Nanobody mutations against a Planctomycetota STAS domain-containing protein

The target is a STAS domain-containing protein from Planctomycetota, possibly a single domain of it: MSLKDWSDNIILAELQDDPLFSDDLNSLHESVERRGGCHVVLDFAAVNYLNSSNIAKLLKLRKMMTSTALGKLRLCGIKTGVWGVFLVTGLDKIFDFCDDVPSGLASVQLS

The starting nanobody, numbered sequentially along the chain: QVQLQESGGGLVQPGGSLRLSCAASGTTIGDDALGWYRQAPGKERELVASIFDGGPTFYAESVEGRFTISRDNVKNTLYLQMNSLKPEDTAMYYCRDLENDSWGQGTQVTVSS

The predicted pose of the binder on its target:
Amino acid sequence: MSLKDWSDNIILAELQDDPLFSDDLNSLHESVERRGGCHVVLDFAAVNYLNSSNIAKLLKLRKMMTSTALGKLRLCGIKTGVWGVFLVTGLDKIFDFCDDVPSGLASVQLS
Amino acid sequence: QVQLQESGGGLVQPGGSLRLSCAASGTTIGDDALGWYRQAPGKERELVASIFDGGPTFYAESVEGRFTISRDNVKNTLYLQMNSLKPEDTAMYYCRDLENDSWGQGTQVTVSS
Repeated sequence: MSLKDWSDNIILAELQDDPLFSDDLNSLHESVERRGGCHVVLDFAAVNYLNSSNIAKLLKLRKMMTSTALGKLRLCGIKTGVWGVFLVTGLDKIFDFCDDVPSGLASVQLS
Repeated sequence: QVQLQESGGGLVQPGGSLRLSCAASGTTIGDDALGWYRQAPGKERELVASIFDGGPTFYAESVEGRFTISRDNVKNTLYLQMNSLKPEDTAMYYCRDLENDSWGQGTQVTVSS
């Protein structure tokens, strides 16, 4: 739903709670796979809840992007209430995070 | 479809050790994110340990330093080595494929003197 081609090689996904979260992650997975890799910035500013299916989709996306080796993945704007889910599952150790979308976009362009 | 089957549970004295196994069939678990969970009587299931693609691991604070998660891709099997077991570790232990949201049926671990 909220996927944007921010540039030729960067997708910005403005995520929301389910069911839109799942729809956007499915579409994002297909887009990255079709392109053979690209940079992805996930904006969590509107996300209030995560469920196990959401986590499974994030892990699948991470695995695909790691195998392509051509794209960076950044998770931005995660609210304090949602951050606890990342900590208790260990997801904080396997993803790269930014405070906000501008920082996320800069980090995938300059590194 | 992934099918998961736990084994290796049993009765053990405090301070003892057990190794749980989770055999997968129907597909390879190779690089999937996998986890061990436990559920004590009257409590919700909780994550005990997980292993992610590329090798990173995570442990709940209550088991860190005592439990070790590992996998053997040749045997298509996930393991949990549990050392220095305490009565508080008594629970039904489940393996899970986090990417397919698949659960095993569980194996009982009881730590009692």

All structures and binding effects here are predictions from modelled interfaces, not measurements.

1. The first mutant is Asp31Tyr. In the starting design, our baseline, CDR1's Asp31 lies against target Lys63 and forms a salt bridge with it. The predicted interaction loses strength against the baseline. The model cannot place this mutant reliably, and the likely cost is the negative charge that complemented the lysine.

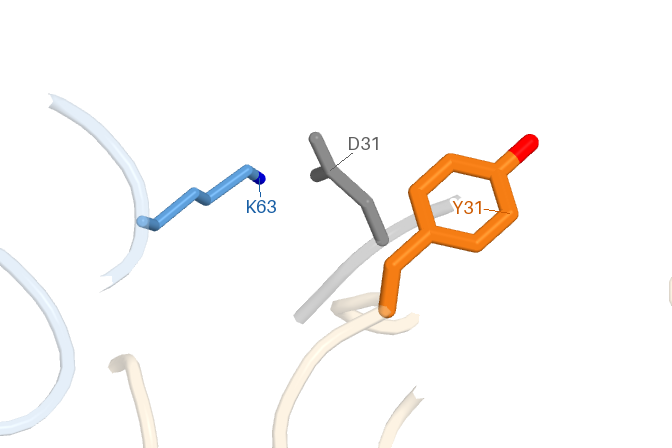
Asp31Tyr beside target Lys63, with the old side chain gray, the new one orange and target residues blue. Each close-up shows one of several predicted models, with close polar atoms joined by dashes; some don't hold up in repeat predictions, and the text doesn't count them.

2. Asp31Leu replaces the same partner of Lys63 with an aliphatic side chain. The expected effect on affinity is strongly detrimental. Again no dependable pose emerges. Neither an aromatic nor an aliphatic residue stands in for aspartate, which suggests that charge matters more here than hydrophobic contact.

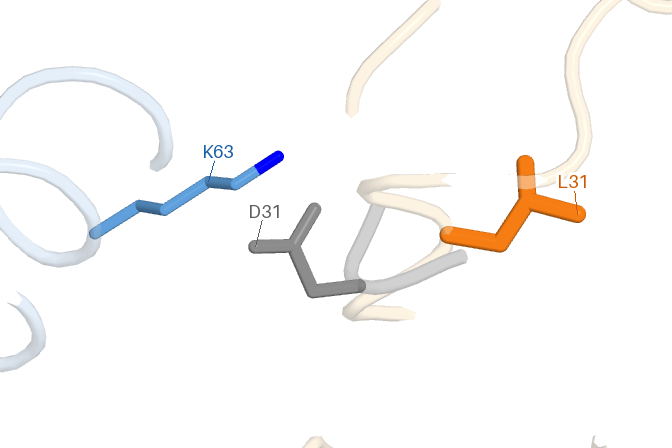
Asp31Leu with target Lys63.

3. Asp53Trp alters a CDR2 residue that touches target Lys63 and makes a backbone hydrogen bond to target Arg62. Modelled in complex, the mutant seems a weaker binder. Its placement is uncertain, but a bulky, neutral indole probably suits these basic neighbours less well than a small acid.

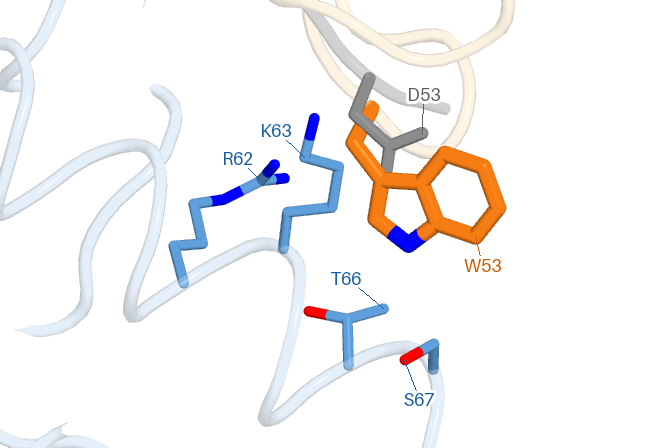
Asp53Trp with target Arg62, Lys63, Thr66 and Ser67.

4. Ala33Val enlarges a CDR1 residue whose methyl group rests on target Leu59. Per the model, binding moves downward from the baseline. There is no trustworthy pose to inspect. Valine keeps the hydrophobic character, so I suspect there is too little room for its branch.

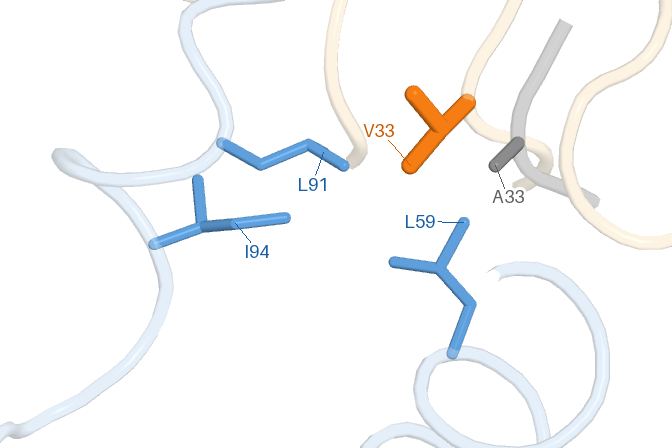
Ala33Val with target Leu59, Leu91 and Ile94.

5. Ala33Tyr puts an aromatic ring at the same contact with Leu59. The predicted interaction is far weaker than the baseline's, and the complex is poorly defined. The larger side chain costs more than valine did, as one would expect of a tight space.

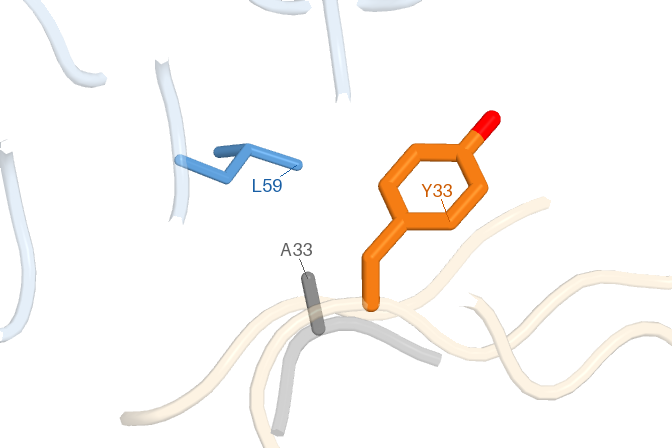
Ala33Tyr with target Leu59.

6. Pro56Gly removes the CDR2 proline ring that sits against target Ile94. The computed effect on affinity is highly unfavorable, with no settled binding mode. Glycine gives up a nonpolar contact and frees a backbone that proline restrained, and either could be responsible.

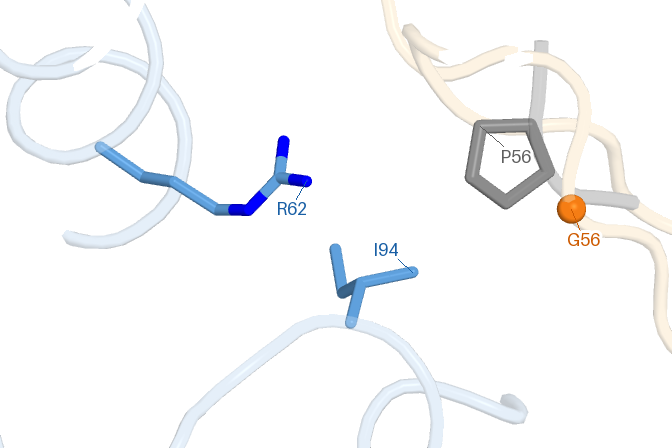
Pro56Gly with target Arg62 and Ile94.

7. Arg96Thr shortens a CDR3 residue that only grazes target Ser52. In the modelled complex this looks like a stronger binder, and it becomes the baseline. Thr96 makes no persistent target contact, but other binder residues adjust. Phe52 reaches target Gly90, Asn100 hydrogen-bonds to target Lys60, and Asp101 settles against Ser52. Meanwhile Asp31 keeps only its salt bridge to Lys63, and Asp53 lets go of Arg62 and Lys63. The benefit appears indirect: losing a long, positive side chain may let CDR3 sit better against a lysine-bearing surface.

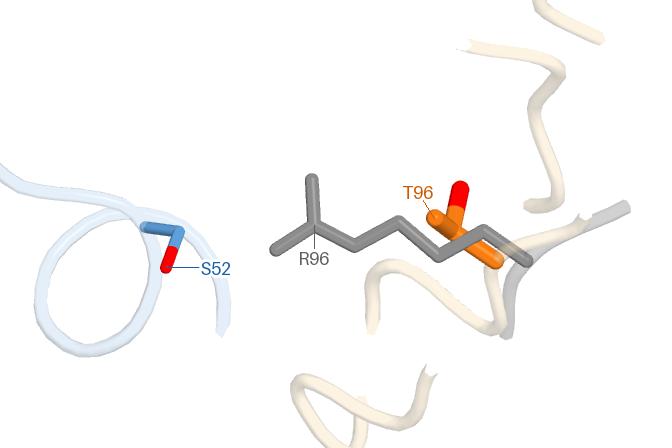
Arg96Thr with target Ser52.

8. Leu98Ala trims a CDR3 leucine that, in the new baseline, just brushes target Ala56 and Leu59. Predicted binding falls steeply, and the model finds no convincing pose. Such light contacts do not explain so large a loss; the leucine may help hold the loop in shape.

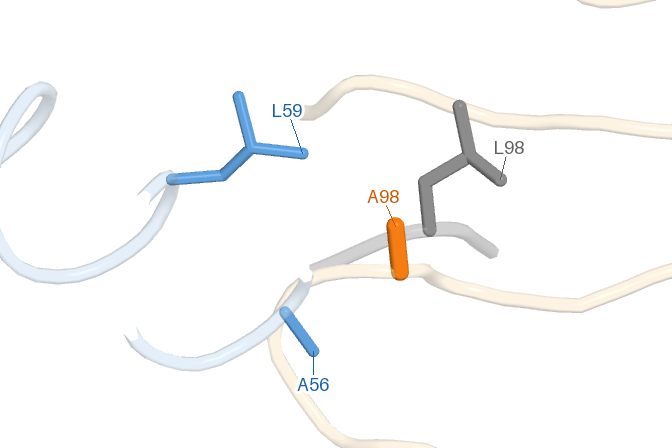
Leu98Ala with target Ala56 and Leu59.

9. Leu98Arg places a long, charged side chain at that same position near Ala56 and Leu59. The modelled interaction loses a great deal of strength against the baseline, and its geometry is unresolved. Taken with the alanine mutant, this suggests a need for nonpolar bulk, which neither replacement supplies as leucine does.

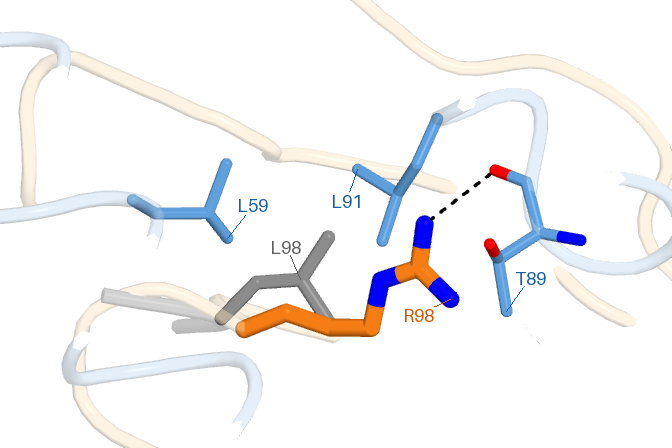
Leu98Arg with target Leu59, Thr89 and Leu91.

10. Asp101Thr changes the CDR3 residue that hydrogen-bonds to target Ser52 and lies against both it and target Ser53. The expected effect on affinity is severely detrimental. The mutant cannot be positioned with confidence. Threonine can also hydrogen-bond, but its hydroxyl probably lacks the reach and accepting strength of a carboxylate.

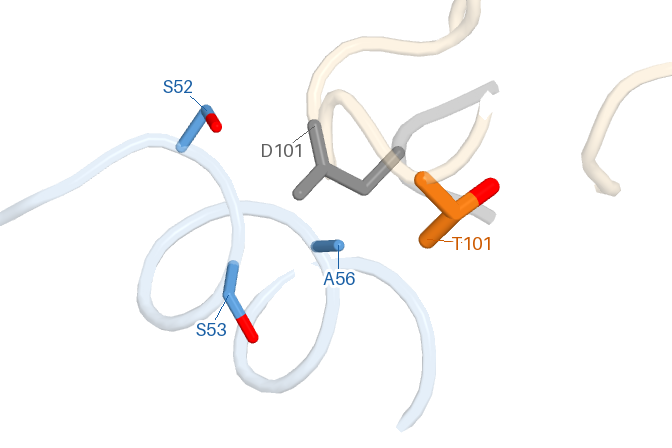
Asp101Thr laid onto the earlier design's pose, with target Ser52, Ser53 and Ala56.

11. Glu99Trp replaces a CDR3 glutamate that runs along target Leu59 and Lys63 and pairs with the lysine's charge. In the model, the mutant appears a much weaker binder, with no reliable orientation. Tryptophan offers ample nonpolar surface but cannot make the salt bridge, and its bulk may also be hard to accommodate.

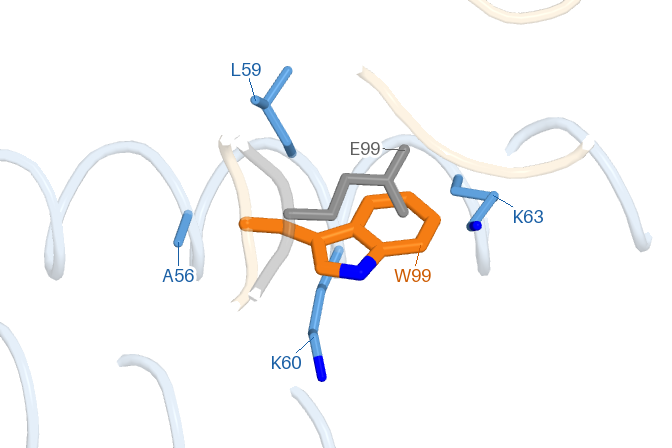
Glu99Trp laid onto the earlier design's pose, with target Ala56, Leu59, Lys60 and Lys63.

12. Phe52Leu exchanges the CDR2 ring that covers target Gly90, Leu91 and Ile94 for an aliphatic side chain. Computed binding drops sharply relative to the baseline. Leu52 still meets Leu91 and Ile94 but no longer reaches Gly90. Hydrophobicity alone seems insufficient, and a flat ring may be needed to lie close to the glycine backbone.

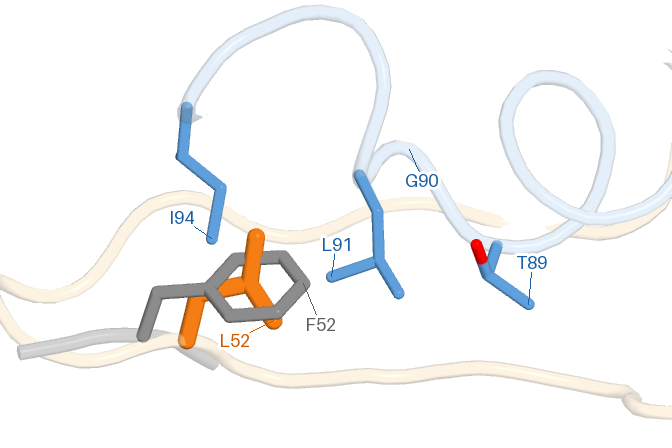
Phe52Leu with target Thr89, Gly90, Leu91 and Ile94.

13. Phe52Ile puts a beta-branched residue over the same Gly90, Leu91 and Ile94 patch. The predicted interaction is again much weaker than the baseline's. Ile52 keeps only the Ile94 contact, presumably because its bulk sits too near its own backbone to span the patch.

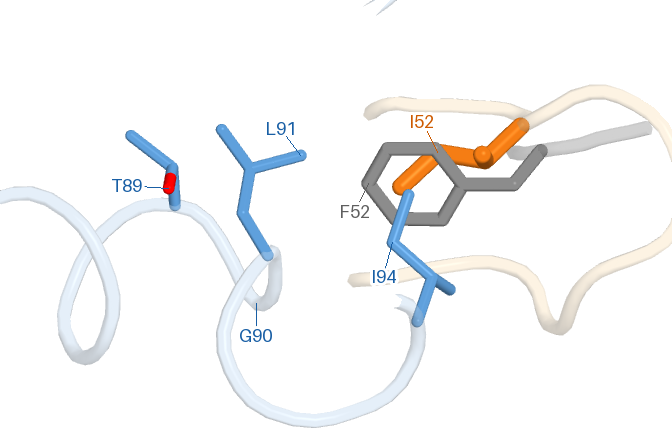
Phe52Ile with target Thr89, Gly90, Leu91 and Ile94.

14. Ser50Asn lengthens a CDR2 residue that makes only glancing contact with target Thr89. The predicted effect on affinity is beneficial, and this mutant is the new baseline, carrying Arg96Thr with it. Asn50 hydrogen-bonds to the backbone of Thr89. The longer amide plausibly reaches that backbone more comfortably, adding a polar anchor beside the hydrophobic patch.

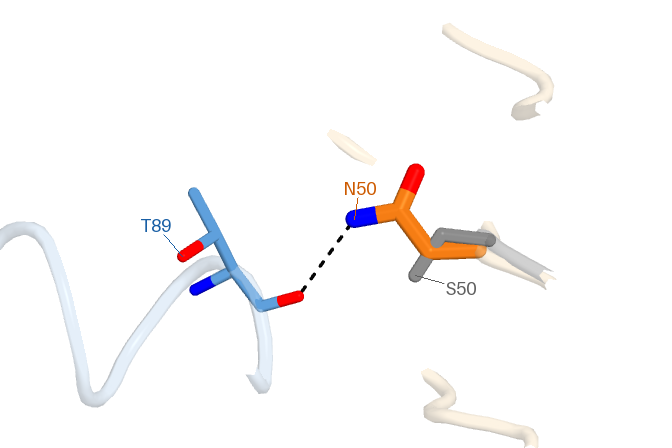
Ser50Asn with target Thr89.

15. Phe52Gly removes the side chain that still covers target Gly90, Leu91 and Ile94. The modelled mutant seems a far weaker binder, and no clear pose survives. All the replacements tried here fare badly, which points to the size and shape of the phenyl ring as central to this contact.

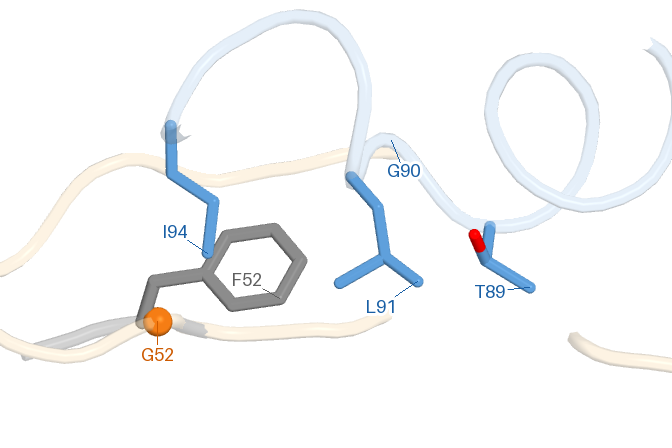
Phe52Gly laid onto the earlier design's pose, with target Thr89, Gly90, Leu91 and Ile94.

16. Phe58Ala removes another CDR2 ring, this one lying across target Val88, Thr89, Gly90 and Lys93. Per the model, binding moves upward, and the mutation joins the baseline. Ala58 only skims those residues. Elsewhere in the binder, framework Leu47 shifts from Thr89 to Val88, Phe52 picks up Thr89, and Pro56 meets Lys93. My reading is that the ring, for all its contacts, kept its neighbours from seating well.

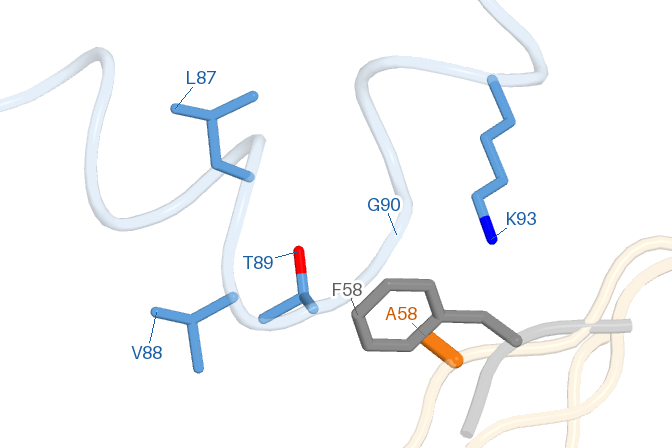
Phe58Ala with target Leu87, Val88, Thr89, Gly90 and Lys93.

17. Asn50Ser restores the original serine in place of the amide that bonds to target Thr89's backbone, now with Ala58 present. The predicted interaction loses strength against the baseline, so Asn50 stays. Ser50 also hydrogen-bonds to that backbone here, while binder Leu47 regains Thr89 and binder Pro56 loses target Lys93. The mere presence of the bond therefore cannot explain asparagine's advantage, which may lie in better geometry or in how it seats CDR2.

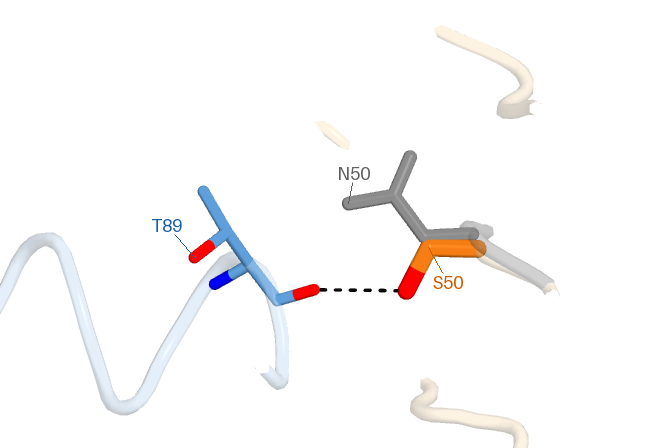
Asn50Ser with target Thr89.

The best design is Ser50Asn/Phe58Ala/Arg96Thr. It is predicted to bind far better than the starting nanobody, and its interface is modelled with confidence.

Its sequence is: QVQLQESGGGLVQPGGSLRLSCAASGTTIGDDALGWYRQAPGKERELVANIFDGGPTAYAESVEGRFTISRDNVKNTLYLQMNSLKPEDTAMYYCTDLENDSWGQGTQVTVSS

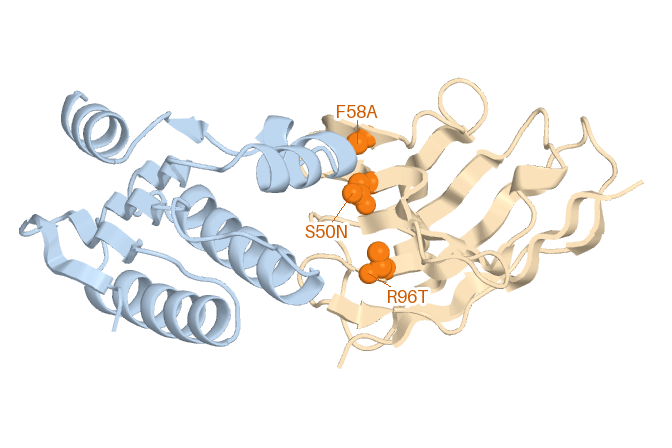
The whole final complex, with the target pale blue, the binder pale orange and the side chains that differ from the start as orange spheres.

On this largely helical site, the predictions favor closely fitted nonpolar contacts flanked by acidic and polar side chains. Target Thr89, Gly90, Leu91 and Ile94 call for phenylalanine at binder position 52. Beside it, binder Pro56 covers target Lys93 and Ile94, and the backbone of binder Thr57 hydrogen-bonds to Lys93. Asparagine is preferred over serine at binder position 50, facing the Thr89 backbone. Target Leu59 is best met by a small residue at binder position 33, and leucine is favored at 98 despite its light contact.

Target Lys63 favors acids, forming salt bridges with binder Asp31, Asp32 and Glu99, although Asp32 is untested by mutation. Binder Asn100 and Asp101 supply hydrogen bonds to target Lys60 and Ser52, respectively.

The predictions argue against trading the acids at binder positions 31, 53, 99 and 101 for neutral residues, enlarging Ala33, shrinking Phe52 or loosening Pro56. They also favor less bulk at binder positions 58 and 96, where alanine and threonine touch the target less than the residues they replace, yet seem to let the rest of the interface fit better.